The target was a STAS/SEC14 domain-containing protein from an unclassified Syntrophorhabdus, and the sequence used may be just one domain of it. The site lay along the strands near its N-terminus, together with neighboring loops and flanking helices.

Target sequence: MAFHISTVKAEGFITIIISGNMTKKDAQAIFQEIIEEVRRSKPDRVLVDLRNSKGRPGIASTYMMVRDYPINTPRVKTAIVDLEENKEFTLFYESVAVNWGYPTRCFDSIDEAEKWLRSGTTP

The binder was a 122-residue nanobody, numbered sequentially rather than by an antibody scheme.

Starting sequence: QVQLQESGGGLVQAGGSLRLSCAASGTDLSNYVMGWYRQAPGKERELVAGISNGVPYRYADSVKGRFTISRDNAKNTVYLQMNSLKPEDTAVYYCAVTRWRYAGSRDNDEYWGQGTQVTVSS

Backbone model:
């Protein structure tokens, strides 16, 4: 098995923590699992922590993955936390995701991610 | 069967320190993401601190700089070091673990300790 997921629920948002391999087809599977968890739990905000995983998809794979998200994929405010060494992936993913209408930002600091995630209007 | 046993709670004066421990049996904690939660009377349970593969993934804003979560996989134990305690920290503290799951599983198995009372007097 190439990757594992743990979901921790807290007041106001969920944290999805990923470990294992996150290359090409595994990255697609991971993001599909995240989408399904969001559909199931219907959180207001999501934090995705990638710091326990290794490998990242390349630029073409990342673009196609976001382009090919199901049309009914939820538009939930999402913070992604990763290591500085993976900034090529996170900067590109953020740009593509935002261009497709997903309210997503990437961070190398969990504290800054939480600040951003909690900012703005609570319903 | 997985069992979690908290210890280290009690009564302490404001400004003091306590160290909570959560010892696990029936499983290897390396299979879990771990957290400390607290619930004050009349309030909802909140995540105080969480730790994954040795990396803390969250501290509540109210405890940052004062509380430290850590784990010792060899002792199958997770800790919460609480410094500079305030009366507002008075609560029942729970240890909880959530299993790492494979893709395709929809449920996160989770287990909770019984809780340990922390009371901070002014």
């Amino acid at each position: 098995m190439a990757f594992h997921i743990s979901t921790v629920k807290a007041e106001g948002f969920i944290t999805i923590i990923i470990s294992g391999n996150m290359t090409k087809k595994d990255a697609q599977a991971i993001f599909q699992e995240i989408i399904e968890e969001v559909r199931r739990s219907k959180p207001d905000r999501v934090l995705v922590d990638l710091r326990n995983s290794k490998g990242r998809p390349g630029i073409a794979s990342t673009y196609m993955m976001v382009r090919d998200y199901p049309i009914n994929t939820p538009r939930v405010k999402t913070a992604i936390v990763d290591l500085e060494e993976n900034k090529e992936f996170t900067l590109f993913y953020e740009s593509v995701a935002v261009n497709w209408g997903y309210p997503t930002r990437c961070f190398d600091s969990i504290d800054e991610a939480e600040k951003w995630l909690r900012s703005g209007t609570t319903p | 069967q997985v069992q979690l046993q908290e210890s280290g709670g009690g009564l302490v004066q404001a400004g003091g320190s306590l160290r909570l421990s959560c010892a696990a049996s029936g499983t290897d904690l390396s299979n879990y993401v771990m957290g400390w939660y607290r619930q004050a009377p009349g309030k909802e349970r909140e995540l105080v601190a969480g730790i994954s593969n040795g990396v803390p993934y969250r501290y509540a804003d109210s405890v940052k700089g004062r509380f430290t979560i850590s784990r010792d996989n060899a002792k199958n134990t997770v800790y919460l070091q609480m410094n500079s305690l305030k009366p507002e920290d008075t609560a029942v503290y729970y240890c909880a673990v959530t299993r790492w799951r494979y893709a395709g599983s929809r449920d996160n198995d989770e287990y909770w300790g019984q809780g340990t009372q922390v009371t901070v007097s002014s």

All structures and binding outcomes here were computed, not measured. Each mutant was made from the current lead, the best design up to that point, and compared with it. The starting nanobody had no reliably predicted position on the target, so its residues had no contacts that could be assigned.

The first mutant combined P56G in CDR2 with N108D in CDR3. It ranked lower than the starting design and still had no dependable placement. Replacing proline with glycine loosens a backbone, and aspartate adds negative charge, but there were no contacts to show whether either mattered.

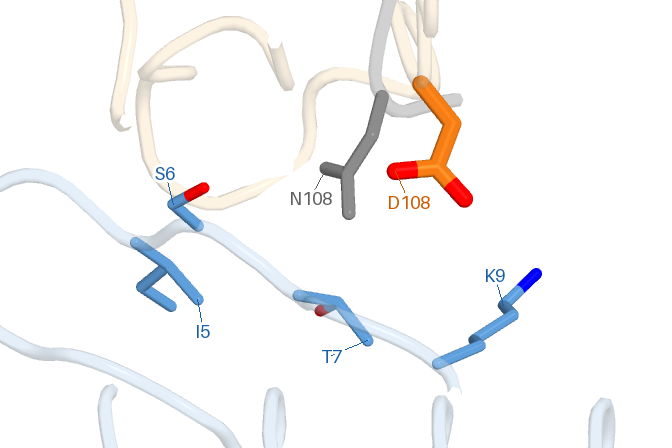
N108D near target I5, S6, T7 and K9, with the old side chain gray, the new one orange and target residues blue, as in all the close-ups. Dashes in these pictures mark polar contacts in a single prediction; only those that persist from model to model count as bonds in the text.

Next came N53Q, lengthening an amide in CDR2, and T98L, making a CDR3 position larger and more hydrophobic. This mutant was expected to be a weaker binder. Its placement remained uncertain, leaving the decline unexplained.

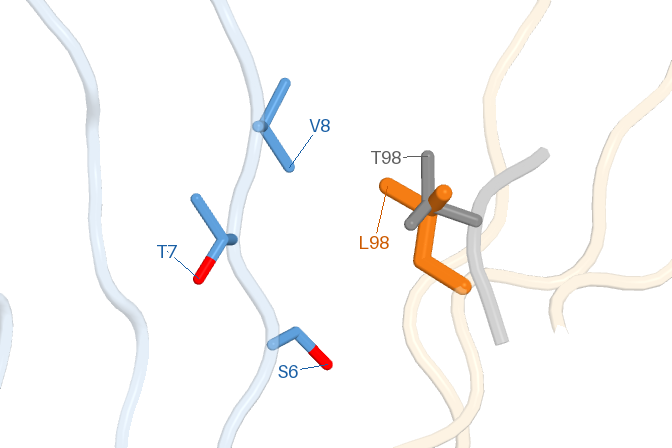
T98L beside target S6, T7 and V8.

V55I and T98S then added a methyl group in CDR2 and removed one in CDR3. The ranking was essentially unchanged. No credible complex emerged, and the starting design remained the current lead.

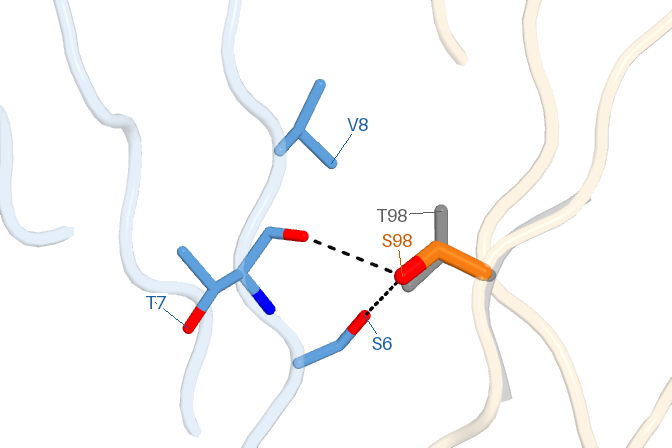
T98S with target S6, T7 and V8.

Another mutant paired S52A with G54E, removing a hydroxyl and introducing an acidic side chain in CDR2. It ranked higher and became the current lead, now with a defined position on the target. Binder A52 rested against target I17, while binder E54 only grazed target N52. A methyl group plausibly suited the hydrophobic isoleucine better than serine's hydroxyl had, although the two mutations were not tested apart.

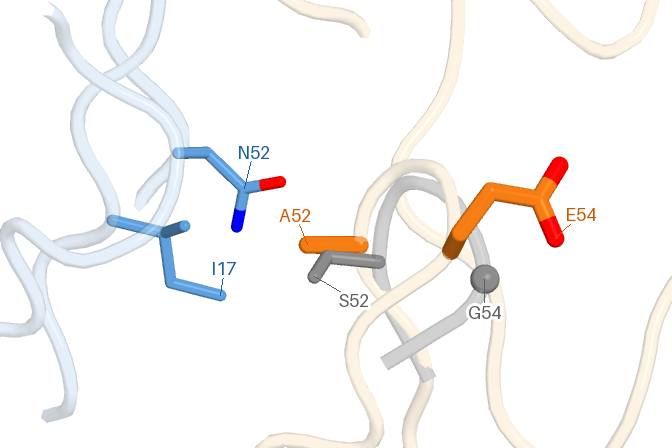
S52A and G54E with target I17 and N52.

A52L and V55I enlarged the alanine lying on target I17 and the valine lying against target N52. The result was expected to be a much weaker binder, and the model could no longer place it reliably. Extra bulk may have crowded the interface, particularly at position 52, where the increase was greater. Neither mutation was kept.

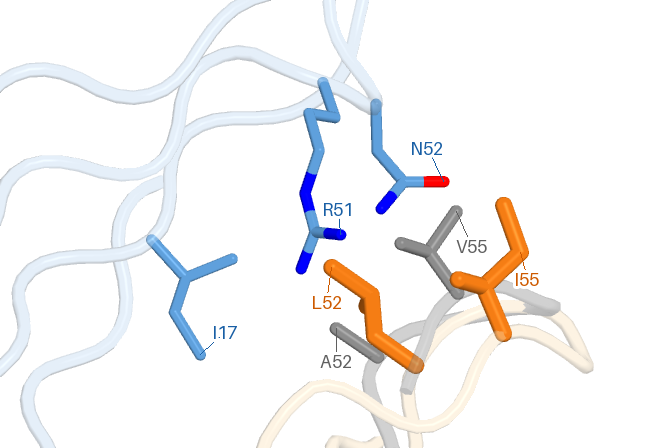
A52L and V55I near target I17, R51 and N52.

V55I was then combined with Y102N in CDR3. Binder V55 contacted target N52, and Y102 made only glancing contact with target F3 and H4. This mutant ranked far higher and took over as the current lead. I55 now lay against target R51, whose long side chain offers nonpolar surface, and N102 formed a hydrogen bond with target H4. Trading a loosely placed ring for a compact polar partner may have helped, though the credit could not be divided. Since I55 was accommodated here, leucine at 52 became the likelier cause of the preceding drop.

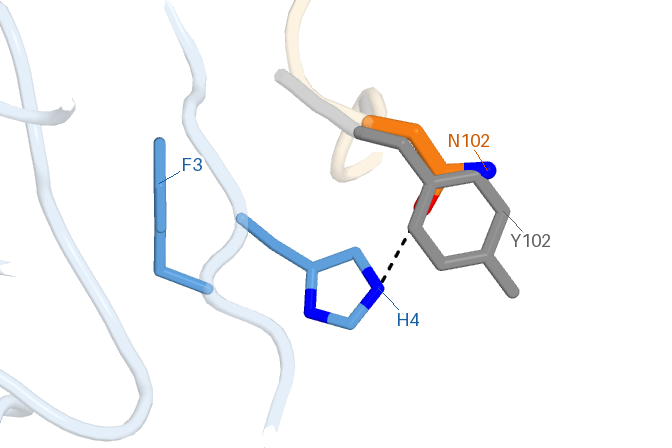
Y102N beside target F3 and H4.

The next mutations were V33I in CDR1, where valine contacted target S6 and I17, and I55Q, replacing the isoleucine against target R51. The ranking fell steeply. I33 touched target S6 and V8 but no longer I17. Q55 still reached target R51, while binder N53 lost its hydrogen bond to target N52. A larger residue at 33 or a polar one at 55 may have shifted CDR2 out of its close fit.

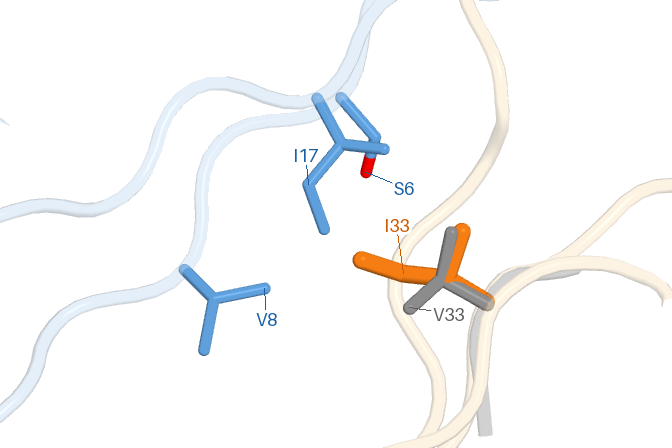
V33I with target S6, V8 and I17.

I55L changed the branching of the residue against target R51. It came with R58N, replacing an arginine that lay against target F13 and E114 and formed a salt bridge with the latter. A weaker binder was expected. L55 kept the contact with target R51, and N58 touched target F13 and T15 and hydrogen-bonded to T15 and E114. However, the salt bridge was gone, and binder K64 now sat near the similarly charged target R118. The new hydrogen bonds apparently did not offset these changes or leucine's different shape.

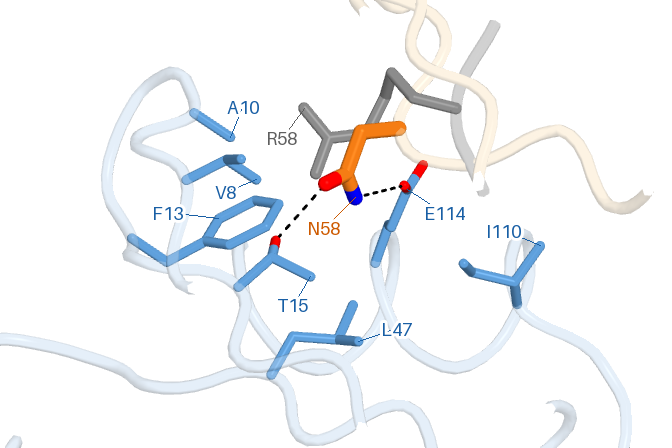
R58N among target V8, A10, F13, T15, L47, I110 and E114.

Another pairing was M34S, at a CDR1 position with no persistent target contact, and R58Y, again replacing the arginine that met target F13 and E114. This mutant was expected to be a stronger binder, and both mutations passed into the current lead. S34 also made no lasting contact, whereas Y58 settled against target A10 and F13. An aromatic ring probably suited that nonpolar patch well enough to make the salt bridge dispensable, though an indirect effect of M34S remained possible.

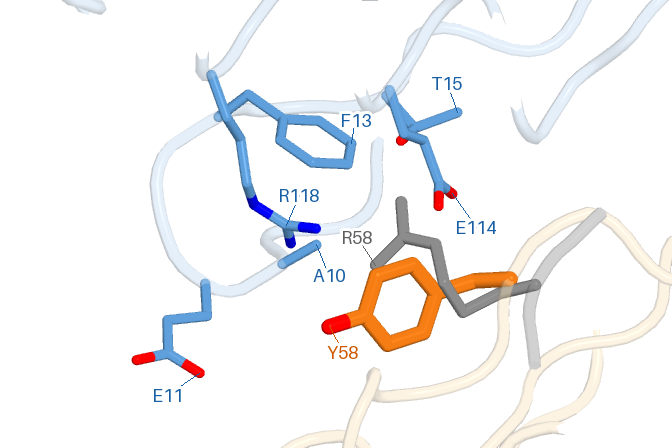
R58Y with target A10, E11, F13, T15, E114 and R118.

Y58F removed the hydroxyl from the ring on target A10 and F13, while R106N neutralized a CDR3 arginine near the positively charged target R40. The mutant ranked about level with the current lead and was not adopted. F58 retained both contacts and also touched target E114, and N106 hydrogen-bonded to target R40. Unless opposing effects canceled, the ring mattered more than its hydroxyl, and relieving the repulsion gained little.

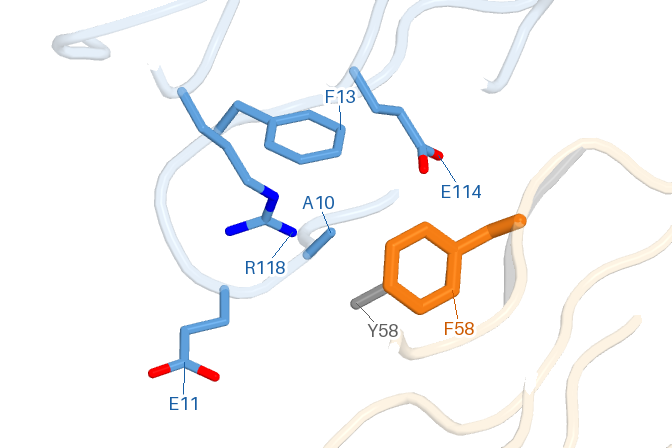
Y58F with target A10, E11, F13, E114 and R118.

I55L returned at the target R51 contact, this time with Y59D, replacing a tyrosine that only brushed target E114. The design ranked far lower and had no trustworthy placement. Leucine at 55 had allowed a defined complex before, so suspicion fell mainly on the aspartate. It may have been repelled by target E114, or losing the ring may have unsettled CDR2.

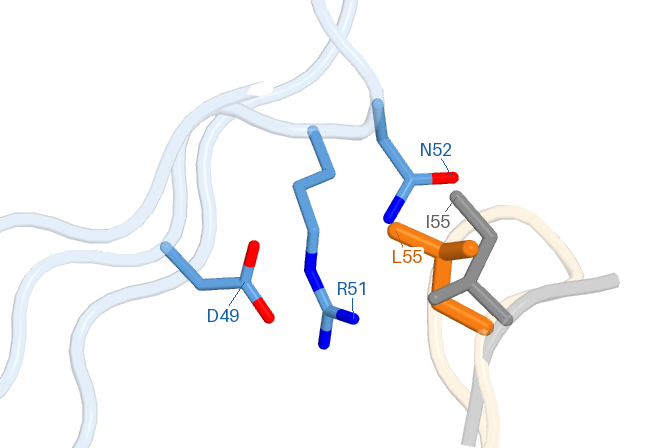
I55L near target D49, R51 and N52, with the mutant laid onto the earlier design's pose.

I55Y put an aromatic ring in place of the isoleucine against target R51, and R106K shortened the basic residue near target R40. This combination was expected to be a weaker binder. Y55 contacted both target R51 and L83, while K106 had no consistent partner. Elsewhere, binder D61 lost its salt bridge to target R118. The larger ring may have tilted the nanobody, gaining local contact at the expense of a distant one.

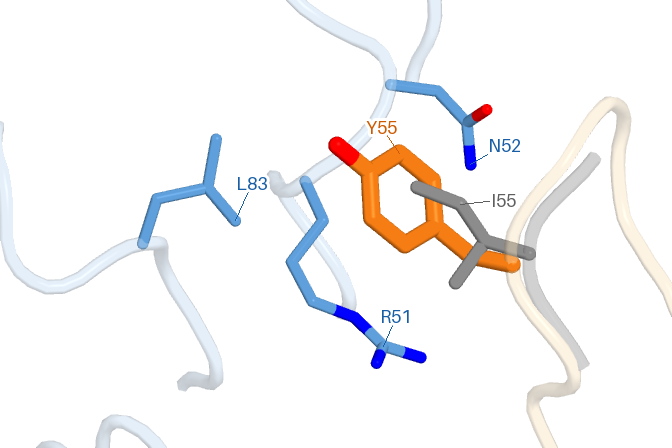
I55Y with target R51, N52 and L83.

Y57L replaced a ring lying on target V8 and I17, and R99K altered a CDR3 residue linked to target S6 by a hydrogen bond involving the backbone. The mutant ranked much lower, and its position on the target became uncertain. Leucine may have covered the hydrophobic strand surface less well than tyrosine. Lysine might also have changed how CDR3 was held, despite preserving the charge.

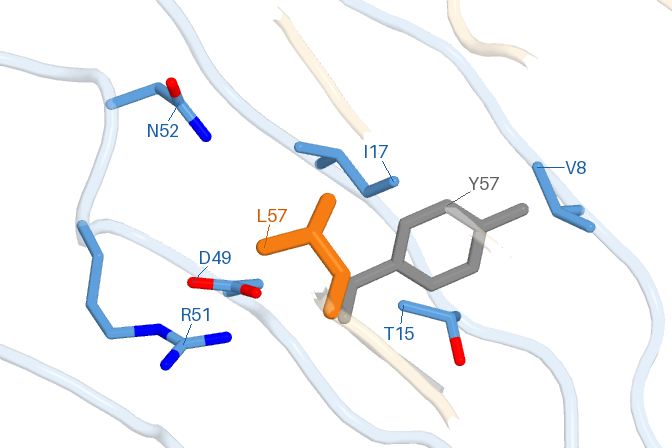
Y57L near target V8, T15, I17, D49, R51 and N52, with the mutant laid onto the earlier design's pose.

A52L, at the contact with target I17, was next paired with R99V, at the hydrogen bond to target S6. A far weaker binder was expected, again without a reliable placement. Both mutants carrying L52 had now behaved this way, consistent with limited room over target I17. The same was true of both replacements of R99, however, so either mutation could have been responsible.

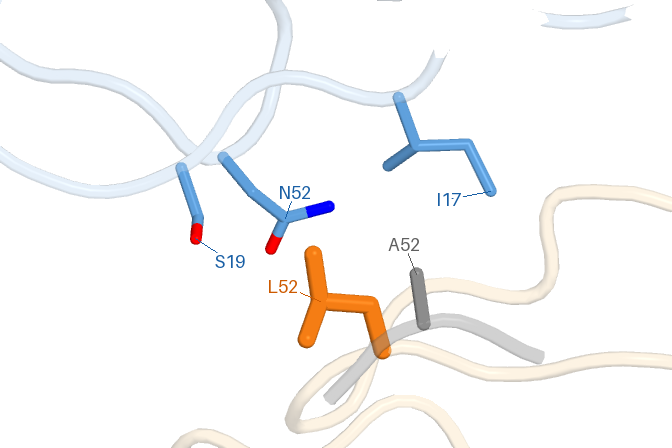
A52L beside target I17, S19 and N52.

A52T made a smaller enlargement against target I17, while R106D reversed the charge near target R40. The ranking dropped sharply. T52 kept contact with target I17 and also touched and hydrogen-bonded to target N52, but binder N53 lost its own bond to that residue. D106 formed no stable contact, so the possible salt bridge never appeared. Threonine may have displaced a better arrangement around target N52, though the charge reversal could have contributed.

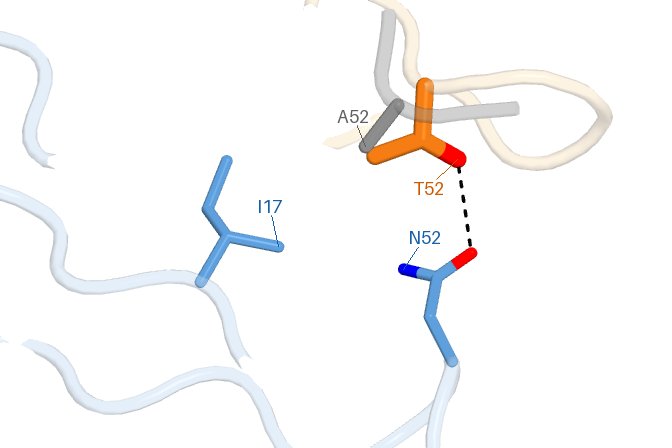
A52T with target I17 and N52.

The best design overall was therefore the one produced by M34S and R58Y, which also carried S52A, G54E, V55I and Y102N. It ranked far higher than the start and had a confidently predicted interface.

Final sequence: QVQLQESGGGLVQAGGSLRLSCAASGTDLSNYVSGWYRQAPGKERELVAGIANEIPYYYADSVKGRFTISRDNAKNTVYLQMNSLKPEDTAVYYCAVTRWRNAGSRDNDEYWGQGTQVTVSS

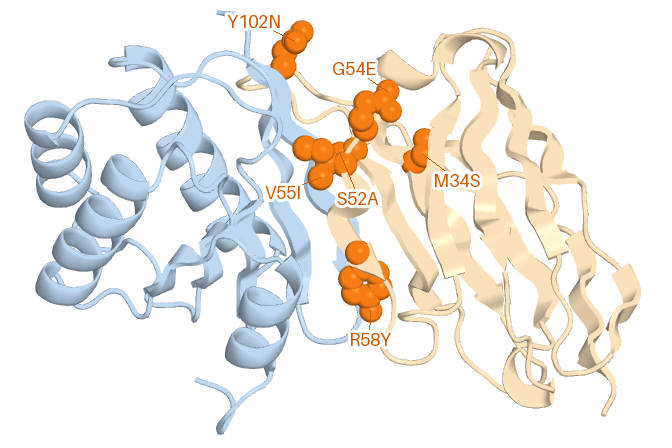
The whole final complex, with the target pale blue, the binder pale orange and side chains that differ from the start shown as orange spheres.

The predictions favored a close, largely nonpolar fit over the target's strands. Binder V33 and a small A52 met target I17, Y57 covered target V8 and I17, and an aromatic residue at 58, tyrosine or phenylalanine, covered target A10 and F13. Alongside them, the favored design had isoleucine at 55 against target R51 and N53 hydrogen-bonded to target N52.

In CDR3, the predictions favored keeping R99 by target S6 and a compact, polar N102 by target H4. Other modelled contacts were never probed by mutation. Binder W100 lay across target H4 to S6 and I17 to S19, and R101 paired its backbone with target I5 while forming salt bridges to target E33 and E37. In the framework, D61 paired with target R118, and K64 with target D111 and E114.

Because mutations came in pairs, the cautions are inferences. The predictions argued against enlarging binder positions 33 or 52, replacing I55 with leucine, glutamine or tyrosine, removing the ring at 57, or placing an acid at 59. They favored preserving the fit across the whole site over adding a hydrogen bond or extra contact at any one position.